Engineer: What is the target?

Analyst: It is a chagasin domain-containing protein of the proteinase inhibitor I42 family, from Pseudomonadota, and the sequence may be just one domain of it.

Engineer: The target sequence is: MANERATMNFQPAIGEQIVVELPATPGAGVVWSVPPAPAGCTITQIDSKPDNTGIGGTTLQRFTVSCGKPGQIQLRFELKRPWEDTVRAVQPVTIDVK

The starting design, an 88-residue minibinder, is: SEKEFDKLVENANEEELEELNKELNKLIIETLGEEYKDYFGIKKLVKKNGNLYYYDGFFSSKKLTKKQVKKMLKYRYKEFLKTYDALQ

In silico complex, binder last:
Amino acid sequence: MANERATMNFQPAIGEQIVVELPATPGAGVVWSVPPAPAGCTITQIDSKPDNTGIGGTTLQRFTVSCGKPGQIQLRFELKRPWEDTVRAVQPVTIDVK
Amino acid sequence: SEKEFDKLVENANEEELEELNKELNKLIIETLGEEYKDYFGIKKLVKKNGNLYYYDGFFSSKKLTKKQVKKMLKYRYKEFLKTYDALQ
């Protein structure tokens, strides 16, 4: 049912921010969501304005992730409309904190 | 205001929700311009046989519960306000 995208891989240092950028159409309600941050990690969505140059209504959602402990972390961002149950796509992200 | 719109939506029956959807679509177009029609995916909400159908594609519709329609309208209004504020 949901389209699973190829895994994004990051190898940040402890406390180093990575940025996950994902295409969305927030005007149509199709947006990425993230599960709760794992212990020791902070995930923050960077506010970005809708881009009126986006023919077809695409905007980049941006998430910063930083983690305070070494180890491997796996995240799954889900693309859906907030009022619908259907997950349209999944973005796996693997973070190998050194 | 967002709070006033949310109250209107929460108190609305199916016919009023259909009308609120039309009014929101009109507000978006009149305030932001026709070029935002595709960005917001402005389509119809239609009551059929006691059910609400949201048409967001050429040949597709999705049956939504009343609760889902209310959540959709609140979300769309919030996005409209956010877009409007960003363009100021």
């Amino acid at each position: 049912m949901a389209n699973e995208r190829a895994t994004m891989n990051f190898q940040p240092a402890i406390g180093e921010q990575i940025v996950v950028e994902l295409p969305a159409t927030p005007g149509a309600g199709v947006v990425w969501s993230v599960p709760p941050a794992p212990a020791g990690c902070t995930i923050t969505q960077i506010d970005s304005k809708p881009d009126n140059t986006g023919i077809g209504g695409t905007t980049l959602q941006r998430f910063t992730v930083s983690c305070g402990k070494p180890g491997q972390i796996q995240l799954r961002f889900e693309l859906k409309r907030p009022w619908e149950d259907t997950v349209r796509a999944v973005q796996p992200v693997t973070i190998d904190v050194k | 205001s967002e709070k006033e719109f949310d109250k209107l939506v929460e108190n609305a029956n199916e016919e009023e929700l259909e009308e609120l959807n039309k009014e929101l679509n009109k507000l978006i177009i009149e305030t932001l311009g026709e070029e935002y029609k595709d960005y917001f995916g402005i389509k119809k909400l239609v009551k059929k046989n006691g059910n609400l159908y949201y048409y967001d594609g050429f040949f597709s519709s999705k049956k939504l519960t009343k609760k889902q329609v209310k959540k959709m309208l609140k979300y769309r209004y919030k996005e409209f306000l956010k877009t409007y504020d960003a363009l100021q």

Where does it sit?

Analyst: On the target's helical Pro26, Gly27 and Ala28, the adjoining Gly29, and a loop running from Arg81 through Pro82, Trp83 and Glu84. All structures and binding outcomes here are computed, and none is measured.

Engineer: The starting design is our template, the one each step builds on until another beats it. What does Lys71→Asp do in the binder's fourth helix?

Analyst: Predicted binding is weaker. Lys71 hydrogen-bonds to the backbone of target Pro82 and lies against Pro82 and Trp83. The variant has no reliable placement, but a short, acidic side chain plausibly lacks both the reach and the hydrogen-bond donor.

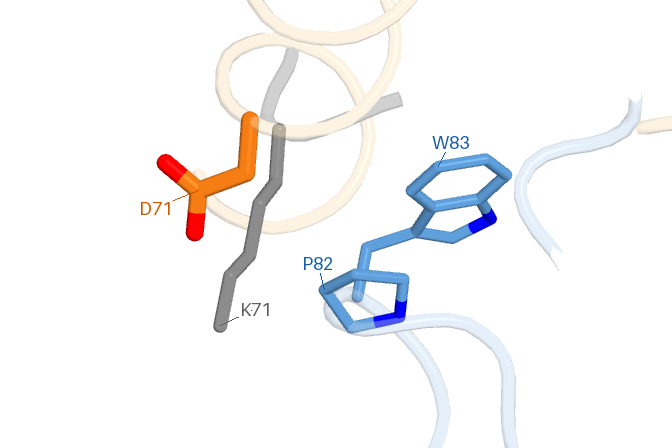
Lys71→Asp beside target Pro82 and Trp83, with the old side chain gray, the new one orange and target residues blue. In every panel, a dashed line is a polar contact in that particular model; the discussion ignores those that don't recur across predictions.

Engineer: What about Tyr39→Leu/Tyr75→Trp/Arg76→His?

Analyst: This also gives weaker predicted binding, with an uncertain pose. In the template, Tyr39 rests on target Gly27 and Gly57 and bonds backbone to backbone with Ala28. Binder Tyr75 hydrogen-bonds to the target's Pro26 backbone and covers Gly29, Pro82 and Trp83, while binder Arg76 has no lasting contact. No single substitution can be blamed.

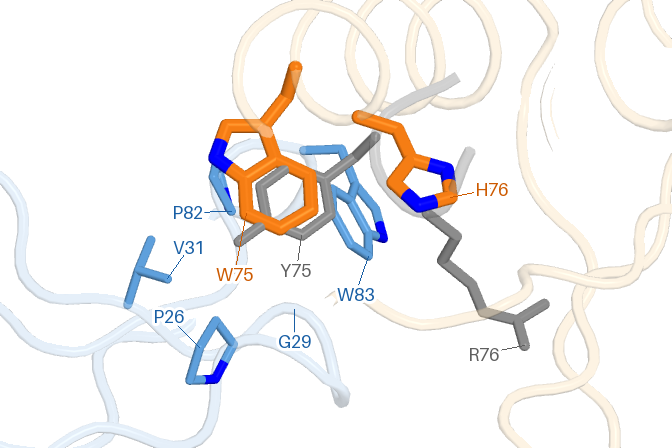
Tyr75→Trp and Arg76→His near target Pro26, Pro82 and Trp83.

Engineer: And Phe40→His/Asp56→Tyr/Lys71→Val?

Analyst: Predicted binding is much weaker, and the model cannot place the binder with confidence. The step replaces the ring resting on target Gly27, the acid paired with target Arg81 and the lysine reaching target Pro82. Any of these could matter.

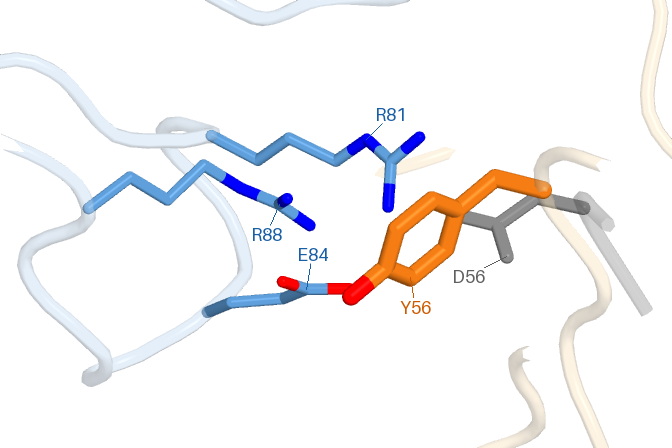
Asp56→Tyr, overlaid on the template's pose, near target Arg81, Glu84 and Arg88.

Engineer: How does Glu79→Met fare, in the fourth helix?

Analyst: It leaves predicted binding about the same. Methionine leans on target Pro26 as glutamate does, so the charge seems dispensable. Binder Lys71 also lets go of target Pro82, which suggests that this bond alone does not explain the earlier setback with aspartate.

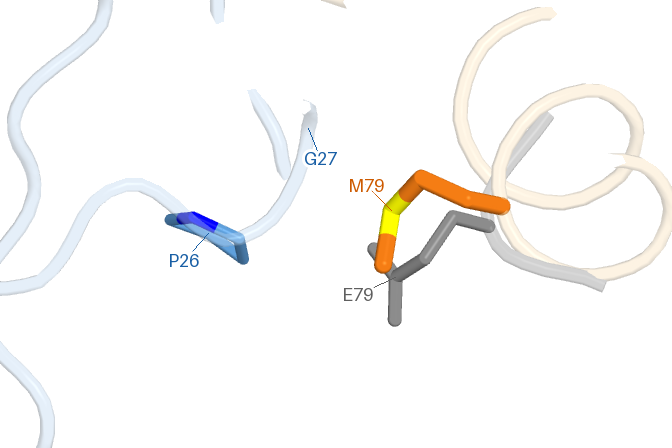
Glu79→Met beside target Pro26 and Gly27.

Engineer: What happens with Gly41→Glu, in a binder loop?

Analyst: Predicted binding is stronger, and this becomes the template. Glycine only grazes target Ala28, whereas glutamate rests against it and forms a salt bridge with target Arg81. That pairing probably drives the gain, even though binder Asp56 loses its own bridge and binder Lys43 now sits near the like-charged Arg81.

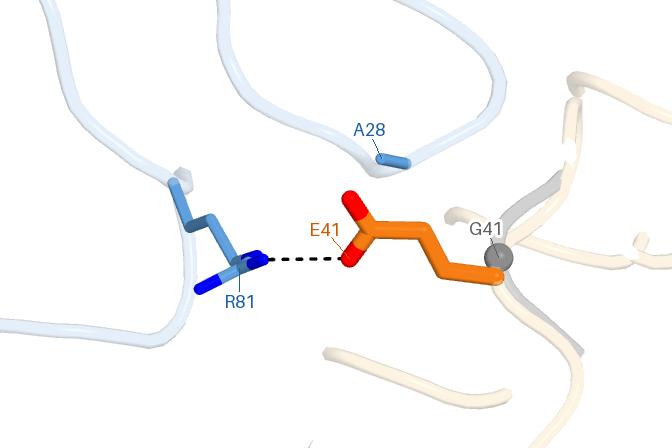
Gly41→Glu with target Ala28 and Arg81.

Engineer: And Asp6→Asn, in the first helix?

Analyst: Predicted binding is essentially unchanged. Neither side chain keeps any contact with the target, and the template stays.

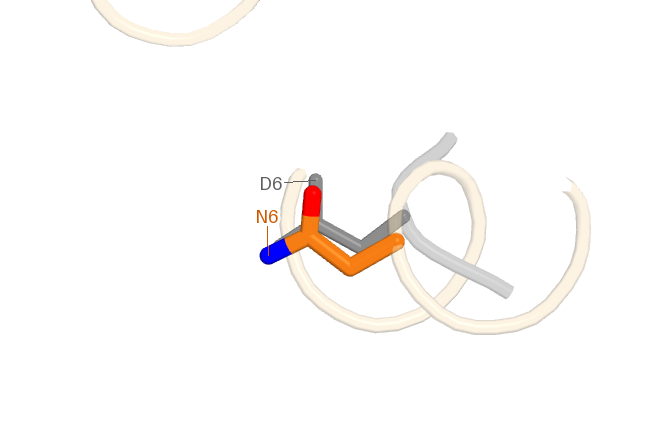
Asp6→Asn, with no target residue close enough to draw.

Engineer: What comes of Tyr39→Leu/Lys43→Gly/Leu64→Tyr?

Analyst: Stronger predicted binding, so all three enter the template. Leu64, on the third strand, has no stable contact by this stage, but tyrosine there lies against target Trp83 and Glu84 and hydrogen-bonds to both. Gly43 removes a positive charge near target Arg81, although binder Lys62 and Arg76 now approach that arginine. Leu39 merely brushes the target, giving up the tyrosine's contacts. Tyr64 is a plausible contributor, but its share is not isolated.

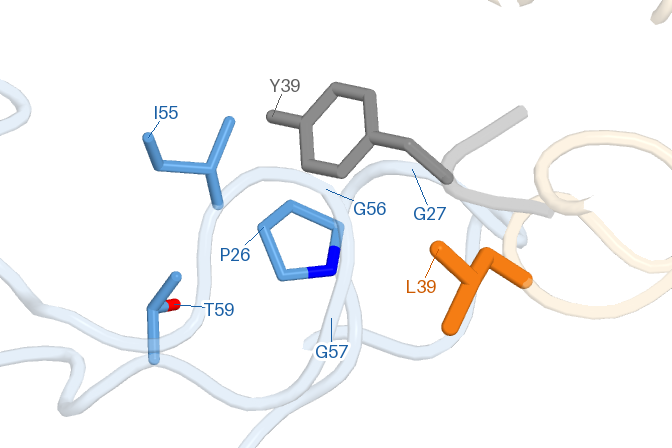
Tyr39→Leu near target Gly27, Ile55, Gly56 and Gly57.

Engineer: How about Leu39→Ala/Asp56→Lys/Tyr75→Trp?

Analyst: Predicted binding is far weaker. The pose shifts, and Ala39 has no lasting contact. Asp56, which bridges to target Arg81 again in this template, gives way to a like charge. Trp75 keeps target Gly29 and Trp83 but loses Pro26 and Pro82. The charge reversal is a reasonable suspect, though it does not come alone.

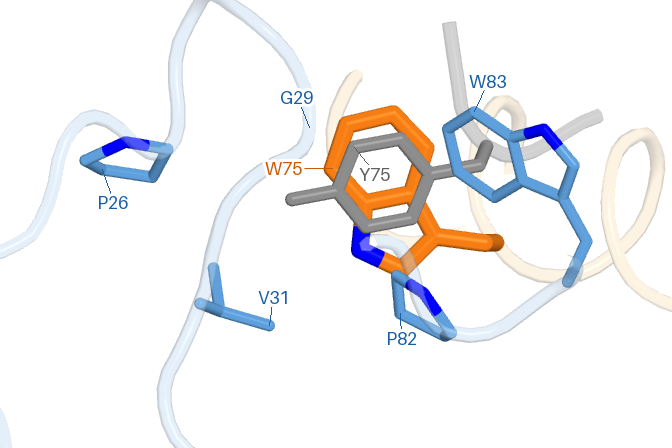
Tyr75→Trp among target Pro26, Gly29, Pro82 and Trp83.

Engineer: And Leu39→Tyr/Lys62→Thr/Ala86→Lys?

Analyst: Here predicted binding is weaker. Tyr39 recovers its contacts with target Gly27, Gly57 and Ala28, and binder position 86 stays clear of the target. Thr62, on the third strand, loses the lysine's packing and salt bridge with target Glu84. That may outweigh the relief of removing a positive charge near target Arg81 and Arg88.

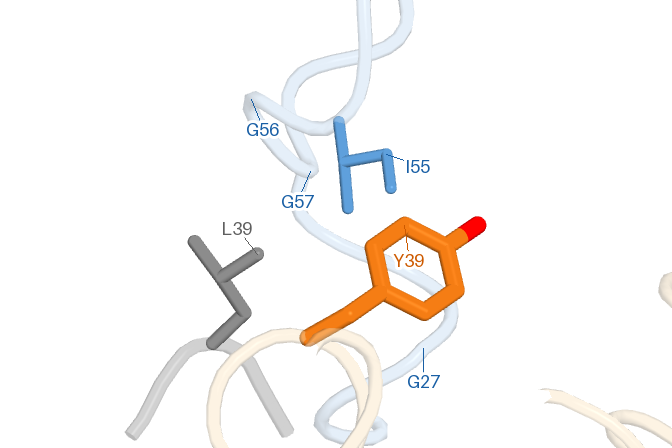
Leu39→Tyr near target Gly27, Gly56 and Gly57.

Engineer: What does Leu39→Phe/Phe40→Gln/Ala86→Glu give?

Analyst: Much weaker predicted binding. Phe39 settles on target Gly56, Gln40 still meets target Gly27, and Glu86 makes no lasting contact. Elsewhere, binder Arg76 leaves target Trp83, and binder Asp56 nears the like-charged target Glu84. Glycine exposes flat backbone, which a ring at binder position 40 may cover better than glutamine does.

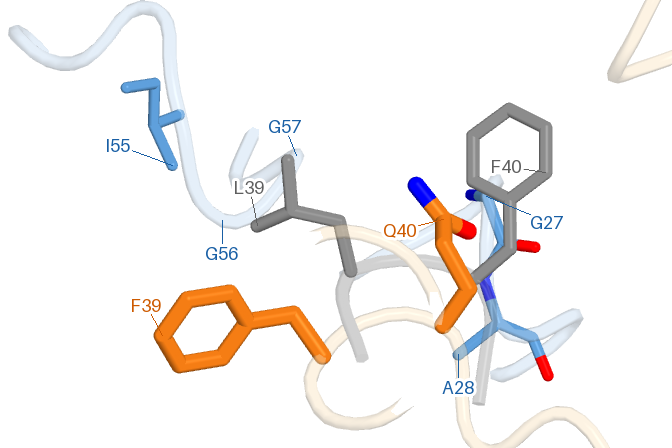
Leu39→Phe and Phe40→Gln by target Gly27, Ala28 and Gly56.

Engineer: What about Tyr75→Trp by itself?

Analyst: Predicted binding holds about level, so the template keeps tyrosine. Tryptophan preserves the hydrogen bond to target Pro26 and the packing on Gly29, Pro82 and Trp83, and it adds Val31. Binder Gln68 gains packing on target Trp83 as binder Arg76 loses it. Either ring seems acceptable, so tryptophan alone is unlikely to explain the earlier losses.

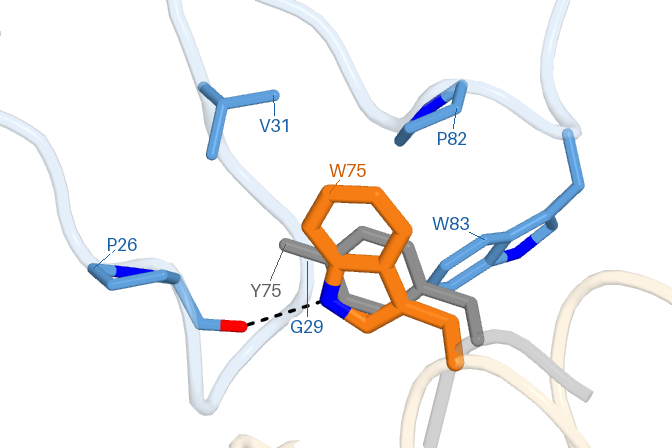
Tyr75→Trp with target Pro26, Gly29, Val31, Pro82 and Trp83.

Engineer: And Asp56→Glu, on the second strand?

Analyst: Predicted binding grows stronger, and Glu56 joins the template. Both acids bridge to target Arg81, and glutamate also comes near the like-charged target Glu84. The contacts do not explain the gain, though the longer side chain may reach the arginine more comfortably.

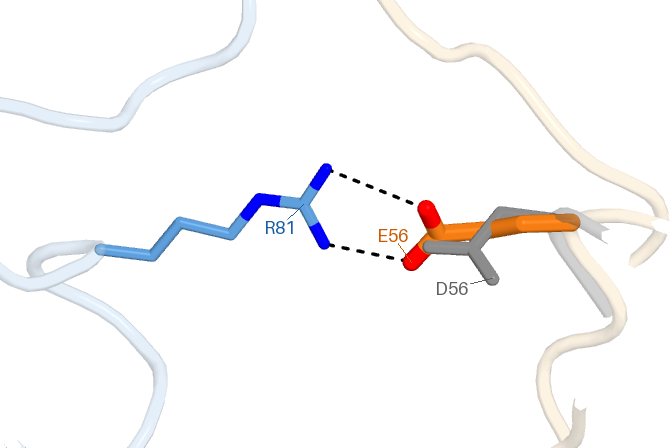
Asp56→Glu beside target Arg81.

Engineer: How does Leu39→Tyr/Tyr64→Leu/Glu79→Gln turn out?

Analyst: Predicted binding becomes far weaker. Tyr39 and Gln79 both make closer contact with target Pro26 and Gly27. However, Leu64 gives up the hydrogen bonds and packing with target Trp83 and Glu84, and binder Tyr75 loses its bond to target Pro26. This fits a role for Tyr64 without proving it.

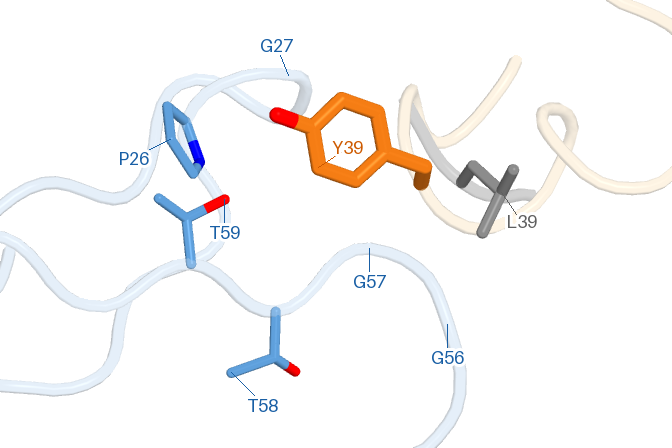
Leu39→Tyr near target Pro26, Gly27 and Gly57.

Engineer: And Leu39→Gln/Phe40→Met/Tyr75→Leu?

Analyst: Predicted binding is much weaker, with no dependable pose. Besides changing the lightly touching Leu39, the step removes the rings over target Gly27 and Trp83. Leucine also cannot supply the side-chain hydrogen bond that tyrosine or tryptophan can offer target Pro26, which may contribute.

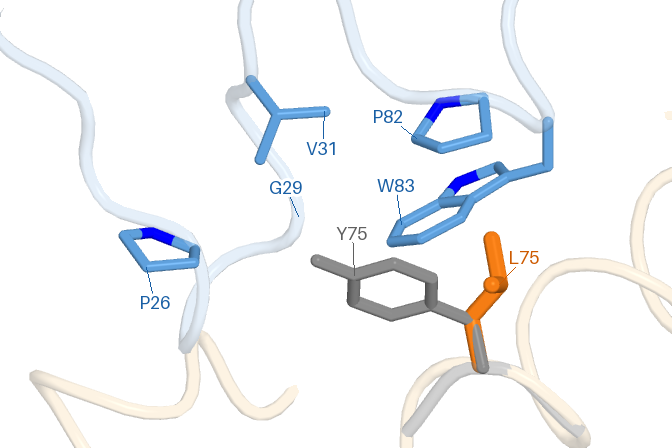
Tyr75→Leu, overlaid on the template's pose, near target Pro26, Pro82 and Trp83.

Engineer: What does Asn13→Thr do, in a binder loop?

Analyst: It makes no appreciable difference to predicted binding. Neither residue engages the target, and the template is unchanged.

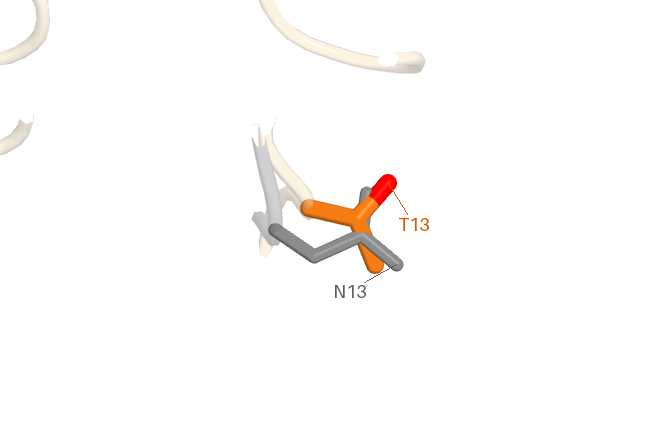
Asn13→Thr, with no target residue near enough to show.

Engineer: How about Leu39→Ile/Phe40→Tyr/Met72→Ile?

Analyst: Predicted binding is far weaker, conservative as these substitutions look. Ile39 gains target Gly57 and a backbone bond to Ala28, Tyr40 stays on target Gly27, and Ile72 stays on target Trp83. Yet binder Tyr64 loses its hydrogen bond to that tryptophan, and binder Arg76 its packing. Perhaps branched isoleucine fits there less well than flexible methionine, but the cause is unresolved.

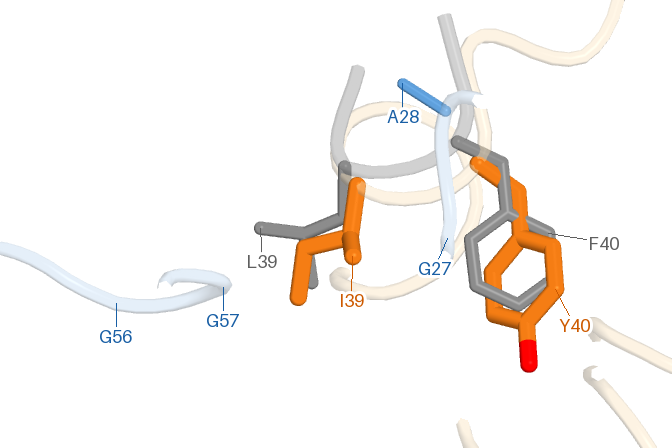
Leu39→Ile and Phe40→Tyr by target Gly27, Ala28 and Gly57.

Engineer: And Arg76→Leu, in the fourth helix?

Analyst: Much weaker predicted binding follows. Arg76 lies against target Trp83, despite being near the like-charged target Arg81, while leucine only skims Trp83 and Gly27. Arginine's long, flat-ended side chain may suit the indole ring. That contact goes missing with Tyr75→Trp at no clear cost, though, so it may not be the whole explanation.

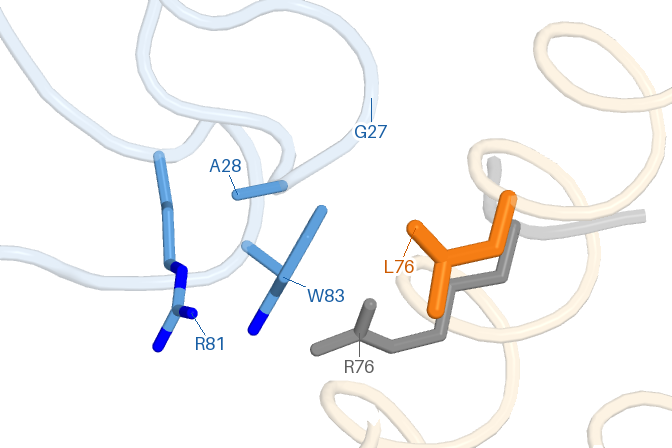
Arg76→Leu near target Gly27, Arg81 and Trp83.

Engineer: What happens with Glu56→Tyr?

Analyst: Predicted binding is far weaker. The salt bridge to target Arg81 disappears, and tyrosine finds no lasting contact in its place. Binder Leu39 gains a backbone bond with target Ala28, which evidently does not compensate.

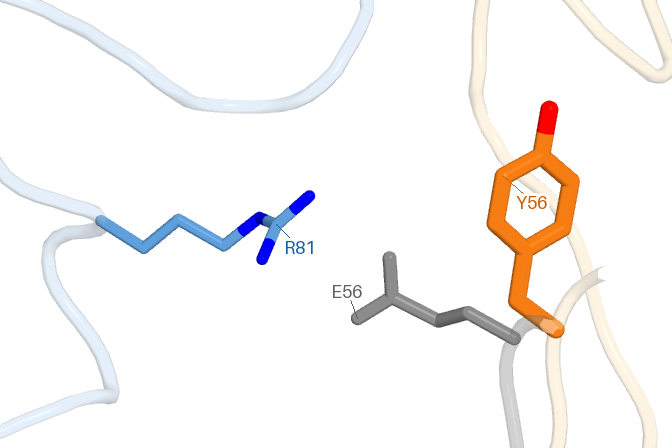
Glu56→Tyr beside target Arg81.

Engineer: And Glu56→Arg?

Analyst: This too makes predicted binding weaker. The bridge gives way to a positive charge facing target Arg81. Neutral tyrosine does worse still, so repulsion cannot be the whole story, and the missing acid is the likelier common cause.

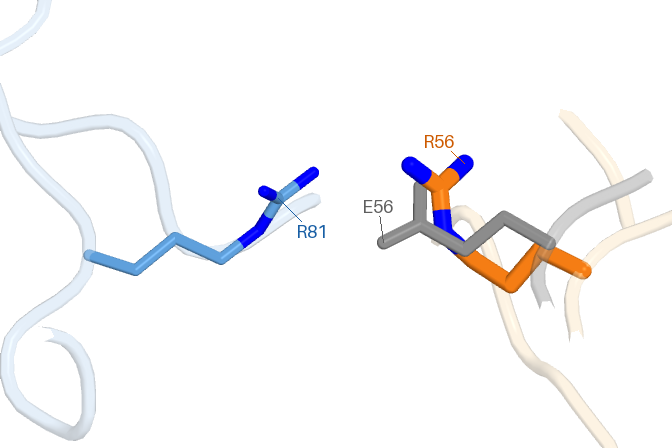
Glu56→Arg beside target Arg81.

Engineer: Which design comes out best overall?

Analyst: The template carrying Tyr39→Leu/Gly41→Glu/Lys43→Gly/Asp56→Glu/Leu64→Tyr. Its predicted binding is far stronger than the starting design's, and its interface is modelled with confidence.

Its sequence is: SEKEFDKLVENANEEELEELNKELNKLIIETLGEEYKDLFEIGKLVKKNGNLYYYEGFFSSKKYTKKQVKKMLKYRYKEFLKTYDALQ

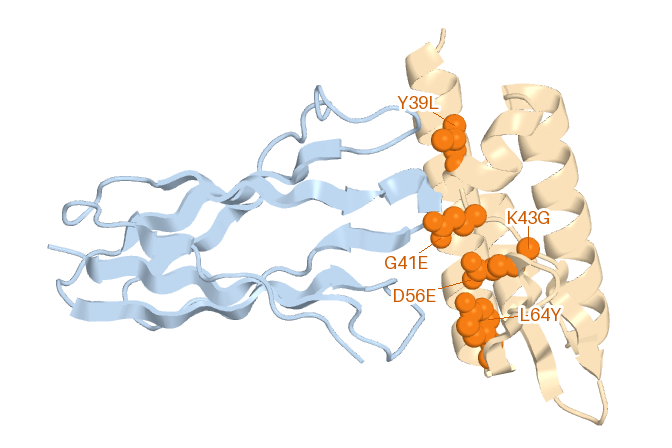
The final complex, with the target pale blue, the binder pale orange and side chains that differ from the start as orange spheres.

Engineer: So what does this target want from a binder?

Analyst: The predictions favor acids facing target Arg81, with glutamate at binder positions 41 and 56. They also favor surrounding target Trp83 with long or aromatic side chains: binder Tyr64, Lys71, Met72, Arg76, and tyrosine or tryptophan at 75, which also bonds to the target's Pro26 backbone. Binder Phe40 covers target Gly27, and binder Lys62 pairs with target Glu84. The evidence for Phe40, Lys62, Tyr64 and Met72 comes only from combined substitutions.

The predictions disfavor tyrosine or a positive charge at binder position 56, aspartate at 71 and leucine at 76. Extra contact at binder position 39 does not rescue any variant that gains it, and the substitutions tried singly at 6, 13 and 79 make little predicted difference.